# Mutations at a nanobody interface with a TonB domain

An arginine on a helix of the target, a TonB C-terminal domain-containing protein from Brevundimonas, lay against the CDR3 loop of the starting nanobody. The site extended from this helix into neighbouring loops that presented a proline, a glutamine, an aspartate and exposed backbone.

Target sequence: MAALGAQVTPNWNLNCDMPGMDDLVIRVTVRLSADGQIIGTPRLQDTRNDPTWRAASEAMLRALRATSPFTVPDGFQAQEVPFRFETKRQCGNR

Starting nanobody: EVQLVESGGGLVQAGGSLRLSCVASGIIVELYSIAWYRQPPGNERDWVATIRGERKVYADSVKGRFTVSRDNAKNTLYLQMNSLEPEDTATYYCWDQTDDIWGQGTLVTVSS

Computed backbone of the complex, before any changes:
């Protein structure tokens, strides 16, 4: 599962100068087919209205769609995959 | 402005074949992840196939019968549908997954 998240972050484009952008954790559940295609709509665990959250989460949803189909291991079965992404890592390369 | 226009749908008997086209403008289809979906009457849209670069993936229900391909010179995607069954009856859409842009669809009716 960690290898799947690493496929997404290259497509995750953030404006790291926005207030609080280095302090967000986005949790999203994605259903993947056996071949790594996203099925249905990814589900964000949290909903917030502040602009920095919306920018980060909308960029994450676009990054997920741009990554589909994921490269998955042989024998991968269709399943829901919970992802956790930190803007701190994306903005700081820490 | 991204636009996708599907064509090639029609009425075909079970066991027959059709080729659908998806002509794109506003994007270079070779550089994007583009999917085919279908919506059976009265049902939700179901994923059919996706092409990204050289990678092609298919739903289990169509593997071995459907083939997705791309003609980069025409900026066009194709869905070759063989051995059609009545259960394949649906409106077929192409979808730019990256930009979340859908075409208007083309109807395929498979009669027994």
């Amino acid at each position: 599962m960690a290898a799947l998240g690493a496929q997404v972050t290259p497509n995750w484009n953030l404006n790291c100068d926005m207030p609080g952008m280095d302090d967000l954790v986005i949790r999203v559940t994605v259903r993947l087919s056996a071949d790594g295609q996203i099925i249905g709509t990814p589900r964000l665990q949290d909903t917030r209205n502040d602009p920095t959250w919306r920018a980060a989460s909308e960029a994450m949803l676009r990054a997920l769609r741009a990554t589909s189909p994921f490269t998955v291991p042989d024998g991968f079965q269709a399943q829901e995959v919970p992802f956790r992404f930190e803007t701190k890592r994306q903005c700081g390369n820490r | 402005e991204v636009q996708l226009v599907e064509s090639g749908g029609g009425l075909v008997q079970a066991g027959g074949s059709l080729r659908l086209s998806c002509v794109a403008s506003g994007i270079i289809v070779e550089l994007y992840s583009i999917a085919w979906y279908r919506q059976p009457p009265g049902n939700e849209r179901d994923w059919v196939a996706t092409i990204r670069g050289e990678r092609k993936v298919y739903a289990d229900s169509v593997k071995g019968r459907f083939t997705v391909s791309r003609d980069n010179a025409k900026n066009t995607l194709y869905l070759q549908m063989n051995s059609l069954e009545p259960e394949d009856t649906a409106t077929y859409y192409c979808w730019d997954q990256t930009d979340d842009i859908w075409g208007q669809g083309t109807l395929v009716t498979v009669s027994s």

All structures and outcomes were computed rather than measured, with changes in binding inferred from how a structure prediction model rated each interface. Each variant was made from, and compared with, the best design so far, called the reference. Residues are numbered sequentially along each chain, not by an antibody scheme, and all mutations were in the binder.

1. The first variant carried threonine in place of Val57 in CDR2 and asparagine in place of Gln97 in CDR3. Val57 had rested against target Asp35 and Pro69, while Gln97 had hydrogen-bonded to target Gln37, Arg65 and the Ser68 backbone. Predicted binding was greatly reduced. The model found no reliable placement for the nanobody, and this variant alone could not separate the two mutations.

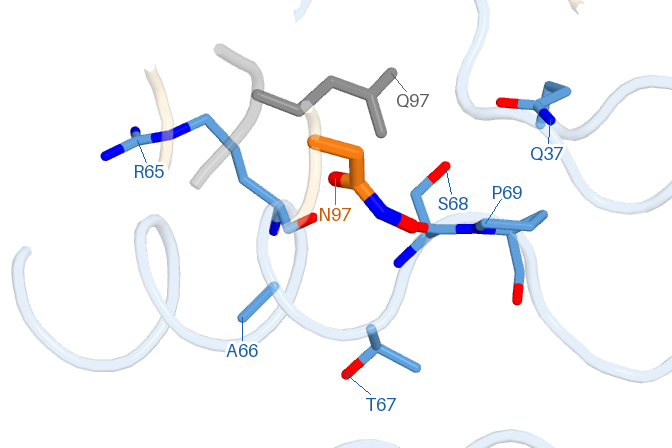
Asparagine (orange) in place of Gln97 (gray), with target Gln37, Arg65, Ser68 and Pro69 among the residues in blue. Each close-up shows one of several predicted models, with close polar atoms joined by dashes; the discussion ignores those that don't recur across predictions.

2. Asparagine in place of Gln97 was then tested alone, at the same junction of target Gln37, Arg65 and Ser68. Predicted affinity fell sharply, and the binding pose was again uncertain. Asparagine keeps the amide but is one methylene shorter, so it probably could not span the gap between target Gln37 and Ser68.

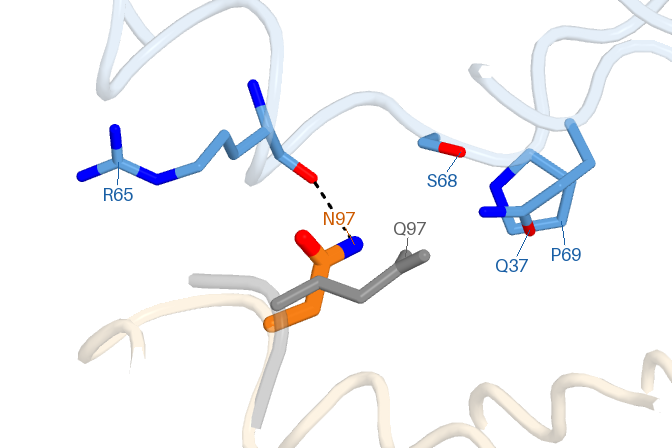
Asparagine in place of Gln97, with target Gln37, Arg65, Ser68 and Pro69.

3. Lysine was introduced in place of Arg55, a CDR2 residue that lay against target Pro69 and hydrogen-bonded to the backbone of target Asp35, Pro69 and Phe70. Predicted binding was essentially unchanged, and the reference kept arginine. Lysine preserved the proline packing and the Phe70 bond and added a bond to target Thr71, which may have offset those lost.

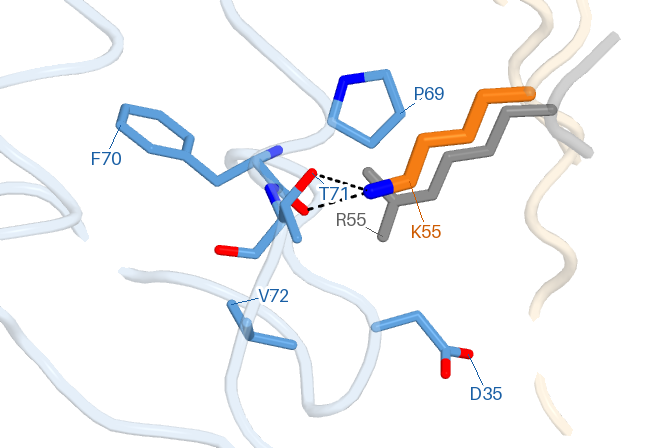
Lysine in place of Arg55, with target Asp35, Pro69, Phe70 and Thr71.

4. This variant combined asparagine in place of Arg52 in CDR2 with serine in place of Thr98 in CDR3. Arg52 had hydrogen-bonded to the target Thr67 backbone; Thr98 had touched target Ala66 and bonded through its own backbone to target Arg65. The calculation disfavored the pair. Asn52 contacted target Ser68 and Pro69, and the backbone bond from position 98 moved to target Arg62. Binder Gln97 gained packing against target Arg65 but lost its bond to target Ser68, a possible cost attributable to neither mutation alone.

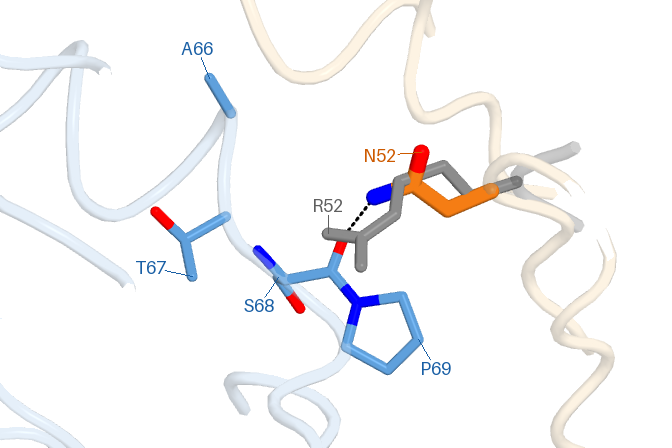
Asparagine in place of Arg52, with target Ala66, Thr67, Ser68 and Pro69.

5. Tyrosine in place of Thr98 changed the side chain resting on target Ala66. Predicted affinity was lower. Tyrosine still touched the alanine, but the backbone hydrogen bond to target Arg65 disappeared, suggesting that the large ring displaced CDR3 from its position against the helix.

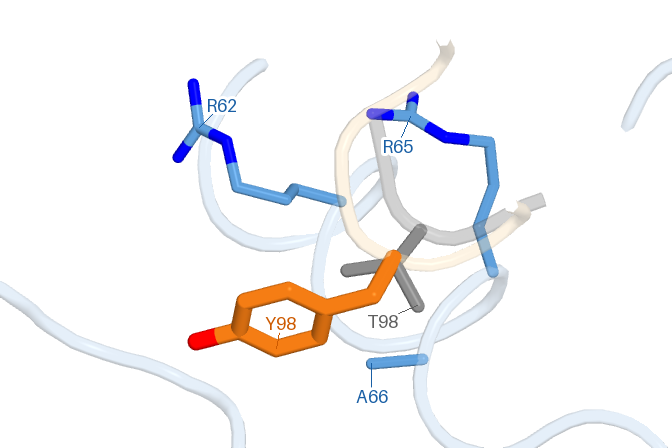
Tyrosine in place of Thr98, with target Arg62, Arg65 and Ala66.

6. Lysine in place of Arg52 was paired with isoleucine in place of Thr98. The arginine had bonded to the target Thr67 backbone, and the threonine had contacted target Arg65 and Ala66. Predicted binding improved, and both mutations entered the reference. Lys52 bonded to the backbone of target Ala66 as well as Thr67 and lay against Pro69, while Ile98 kept the threonine's contacts. Lysine may suit the free carbonyls at the helix end, and isoleucine the alanine methyl group, but their contributions were not isolated.

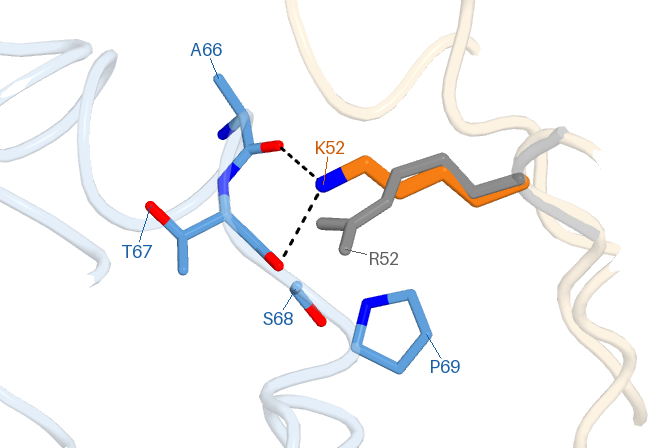
Lysine in place of Arg52, with target Ala66, Thr67, Ser68 and Pro69.

7. Threonine was tested in place of Asp99, the CDR3 residue that formed a salt bridge with target Arg62. The variant was predicted to bind much more weakly. Thr99 made no persistent contact, and binder Ile98 lost its backbone bond to target Arg65. The charge pair therefore seemed to help hold the adjoining loop in position.

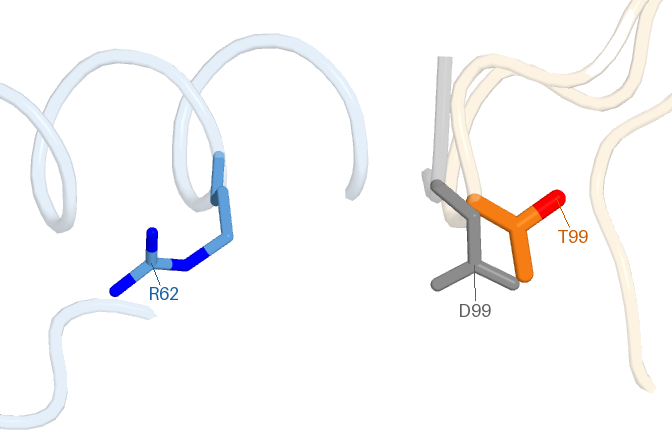
Threonine in place of Asp99, with target Arg62.

8. Phenylalanine in place of Val57 put an aromatic ring where valine had met target Asp35 and Pro69. Predicted affinity dropped steeply. No dependable complex emerged, perhaps because the ring was too large for the space that valine had occupied.

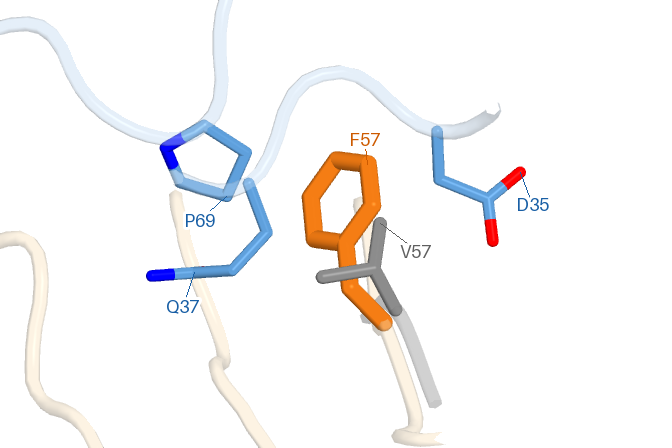
Phenylalanine in place of Val57, with target Asp35, Gln37 and Pro69.

9. In CDR1, valine was introduced in place of Ser33, which had hydrogen-bonded to the target Ser68 backbone. Predicted affinity rose, and this variant became the reference. Valine gave up the bond and only grazed target Ala66, Ser68 and Pro69, but binder Gln97 gained packing against target Arg65 and a bond to its backbone. The benefit may thus have been indirect, through better seating of CDR3.

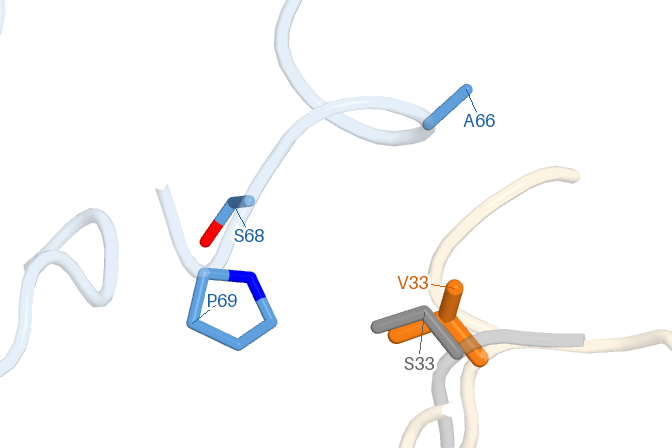
Valine in place of Ser33, with target Ala66, Ser68 and Pro69.

10. The next variant had lysine in place of Arg55 and lysine in place of Gln97. Arg55 had engaged target Asp35, Pro69 and Phe70, and Gln97 had linked target Gln37, Arg65 and Ser68. The combination was strongly disfavored by the calculation and yielded no trustworthy pose. Because Lys55 had been tolerated in an earlier background, the likelier cause was Lys97, which brought a positive charge near target Arg65.

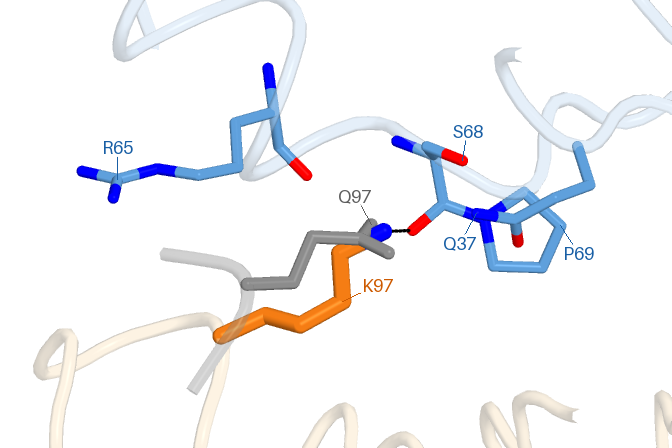
Lysine in place of Gln97, with target Gln37, Arg65, Ser68 and Pro69.

11. Asparagine in place of Asp99 substituted an amide for the carboxylate paired with target Arg62. Predicted binding was reduced. A hydrogen bond to the arginine replaced the salt bridge. The loss was smaller than with threonine, consistent with a similar shape preserving part of an interaction that needed the negative charge for its full effect.

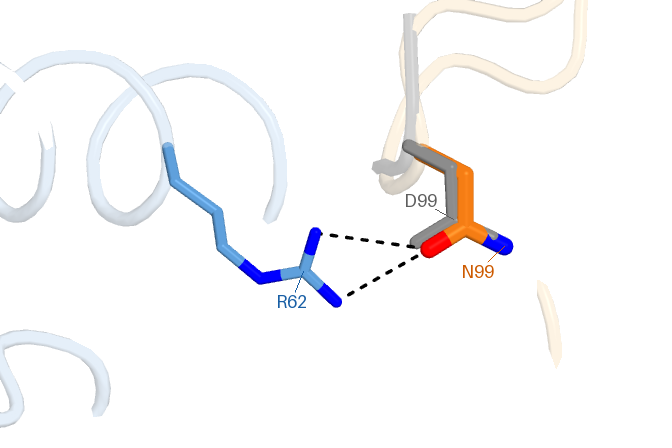
Asparagine in place of Asp99, with target Arg62.

12. Aspartate was tried in place of Gln97, the hydrogen-bonding partner of target Gln37, Arg65 and Ser68. Predicted affinity was far lower, and the nanobody could not be positioned with confidence. Aspartate is shorter than glutamine and its side chain cannot donate a hydrogen bond, which probably outweighed any attraction to the nearby arginine.

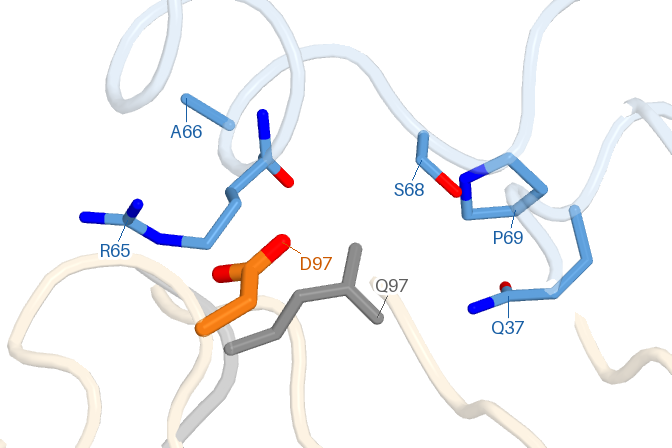
Aspartate in place of Gln97, overlaid on the reference pose with target Gln37, Arg65, Ser68 and Pro69.

13. Tyrosine was introduced in place of Arg55, which had bonded to the backbone of target Asp35, Pro69 and Phe70. A large fall in predicted affinity followed. Tyrosine kept the Asp35 bond and lay against the proline, as binder Thr50 now did, but the other backbone bonds were gone. Given the tolerance for lysine, this target loop appeared to prefer a flexible, positively charged donor able to reach Phe70.

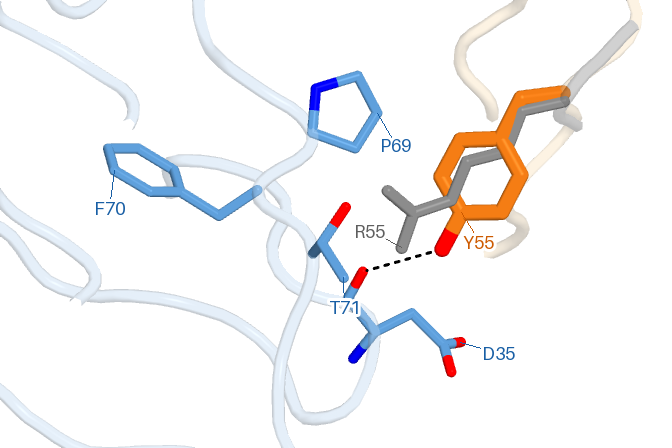
Tyrosine in place of Arg55, with target Asp35, Pro69, Phe70 and Thr71.

14. Serine in place of Thr50 altered a CDR2 residue that hydrogen-bonded to target Gln37. This variant was predicted to bind more weakly. The bond persisted, so the contacts did not explain the result, although the threonine methyl group may have helped orient the hydroxyl.

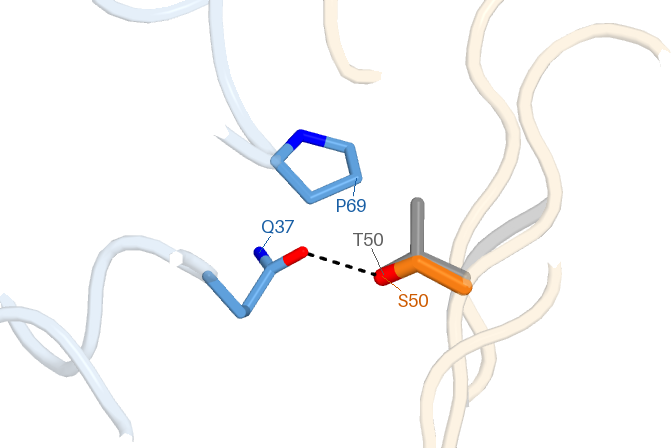
Serine in place of Thr50, with target Gln37 and Pro69.

15. Leucine was tested in place of Ile98, which in this reference touched target Ala66 and bonded through its backbone to target Arg62 and Arg65. Predicted binding was greatly reduced. Only the Arg62 bond was lost, a small change for so large an effect. Threonine and isoleucine both branch at the beta carbon, unlike serine, tyrosine and leucine, so that branching may have supported the loop's shape.

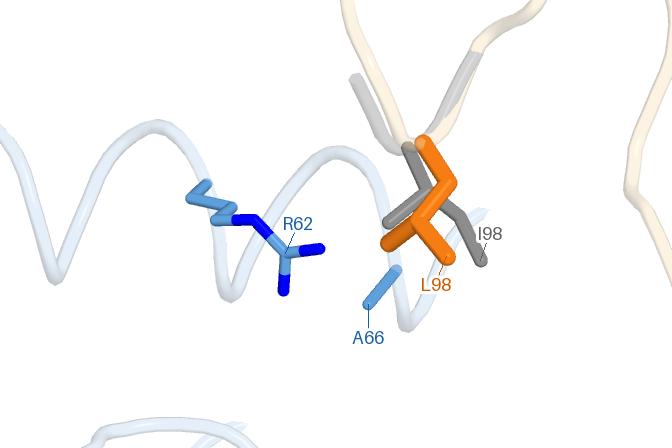
Leucine in place of Ile98, with target Arg62 and Ala66.

16. Serine in place of Thr50 was combined with valine in place of Asp99, changing the partners of target Gln37 and Arg62, respectively. Predicted affinity fell sharply, and the model settled on no reliable arrangement. Ser50 had been unfavorable alone and valine cannot form a salt bridge, so both plausibly contributed.

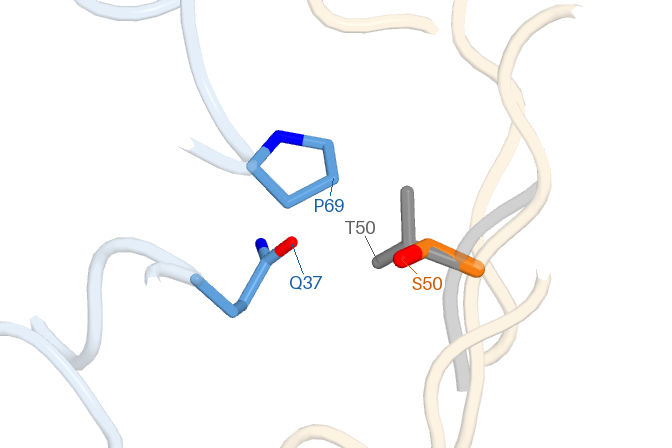
Serine in place of Thr50, overlaid on the reference pose with target Gln37 and Pro69.

17. Serine was introduced in place of Asp100, a CDR3 residue lying against target Arg65. The variant was predicted to bind more tightly and became the reference. Serine made the same contact, leaving the gain without an evident structural cause. The aspartate had formed no salt bridge with the target, so its charge may have been costly to shield from water or to hold beside binder Asp99.

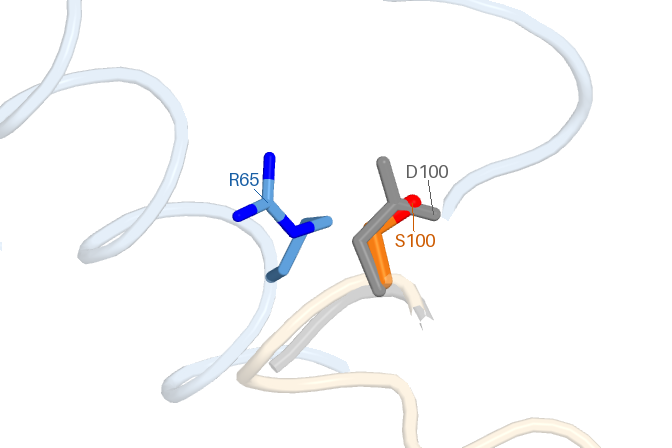
Serine in place of Asp100, with target Arg65.

18. This variant carried serine in place of Val33 and glutamate in place of Ser100. Val33 had lightly brushed target Ala66, Ser68 and Pro69, and Ser100 had touched target Arg65. Predicted affinity was lower. Ser33 regained its bond to the target Ser68 backbone, and Glu100 formed a salt bridge with target Arg65. However, binder Trp95 lost its packing against that arginine, and binder Gln97 its bond to the arginine's backbone. These losses may have outweighed the new polar contacts, though the glutamate's own effect was not isolated.

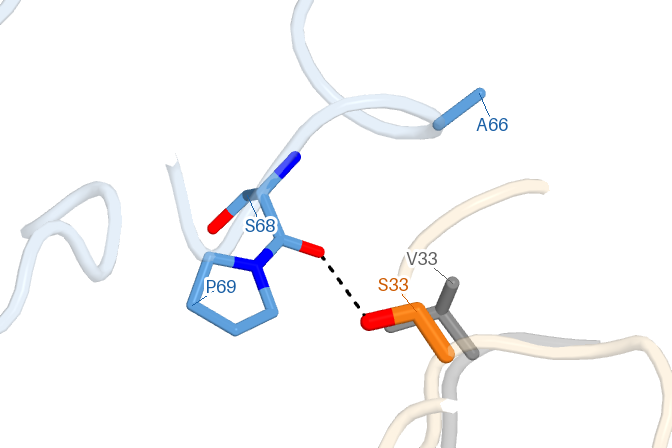
Serine in place of Val33, with target Ala66, Ser68 and Pro69.

19. Histidine was tested in place of Thr50, a hydrogen-bond partner of target Gln37. The calculation strongly disfavored it and gave no well-defined binding mode. The imidazole ring was probably too bulky for the space beside target Gln37 and Pro69.

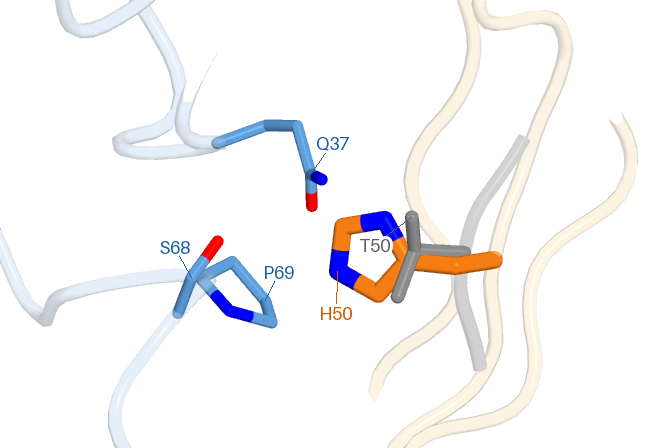
Histidine in place of Thr50, overlaid on the reference pose with target Gln37, Ser68 and Pro69.

The best design overall was variant 17, with valine in place of Ser33, lysine in place of Arg52, isoleucine in place of Thr98 and serine in place of Asp100. Its predicted binding was greatly improved over the start, and its interface was modelled with confidence.

Final nanobody: EVQLVESGGGLVQAGGSLRLSCVASGIIVELYVIAWYRQPPGNERDWVATIKGERKVYADSVKGRFTVSRDNAKNTLYLQMNSLEPEDTATYYCWDQIDSIWGQGTLVTVSS

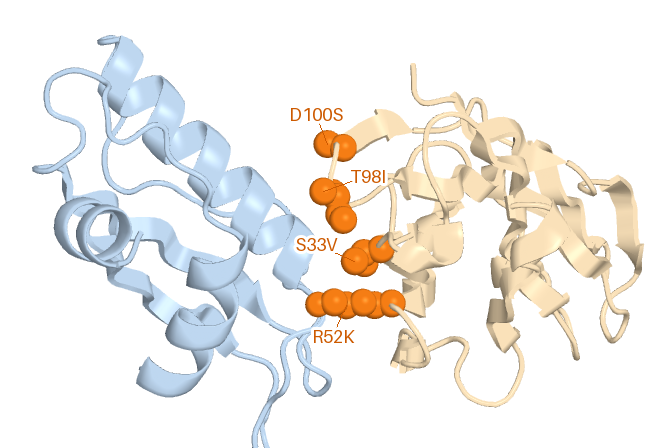
The final complex, with the target pale blue, the binder pale orange and the side chains that differ from the start as orange spheres.

Along the target helix, the predictions favored a CDR3 with glutamine at 97 to link target Gln37, Arg65 and Ser68, a beta-branched residue such as isoleucine at 98 against target Ala66, and aspartate at 99 to pair with target Arg62. Serine was preferred to aspartate at binder position 100, and valine to serine at 33.

In CDR2, they favored long, positively charged donors facing exposed target backbone: arginine or lysine at 55, and lysine at 52, which was tested only together with Ile98. Compact, branched Thr50 and Val57 suited the surface around target Asp35, Gln37 and Pro69. Three binder residues contributed contacts but were never varied: Trp47 against target Gln37 and Ile39, Lys63 paired with target Asp35, and Trp95 against target Arg65.

The predictions disfavored rings at binder positions 50, 55, 57 and 98, a shorter or charged side chain at 97, and loss of the negative charge at 99. Even conservative changes at 50 and 98 carried a predicted cost, and extra polar contacts brought no net benefit when existing contacts around target Arg65 were lost.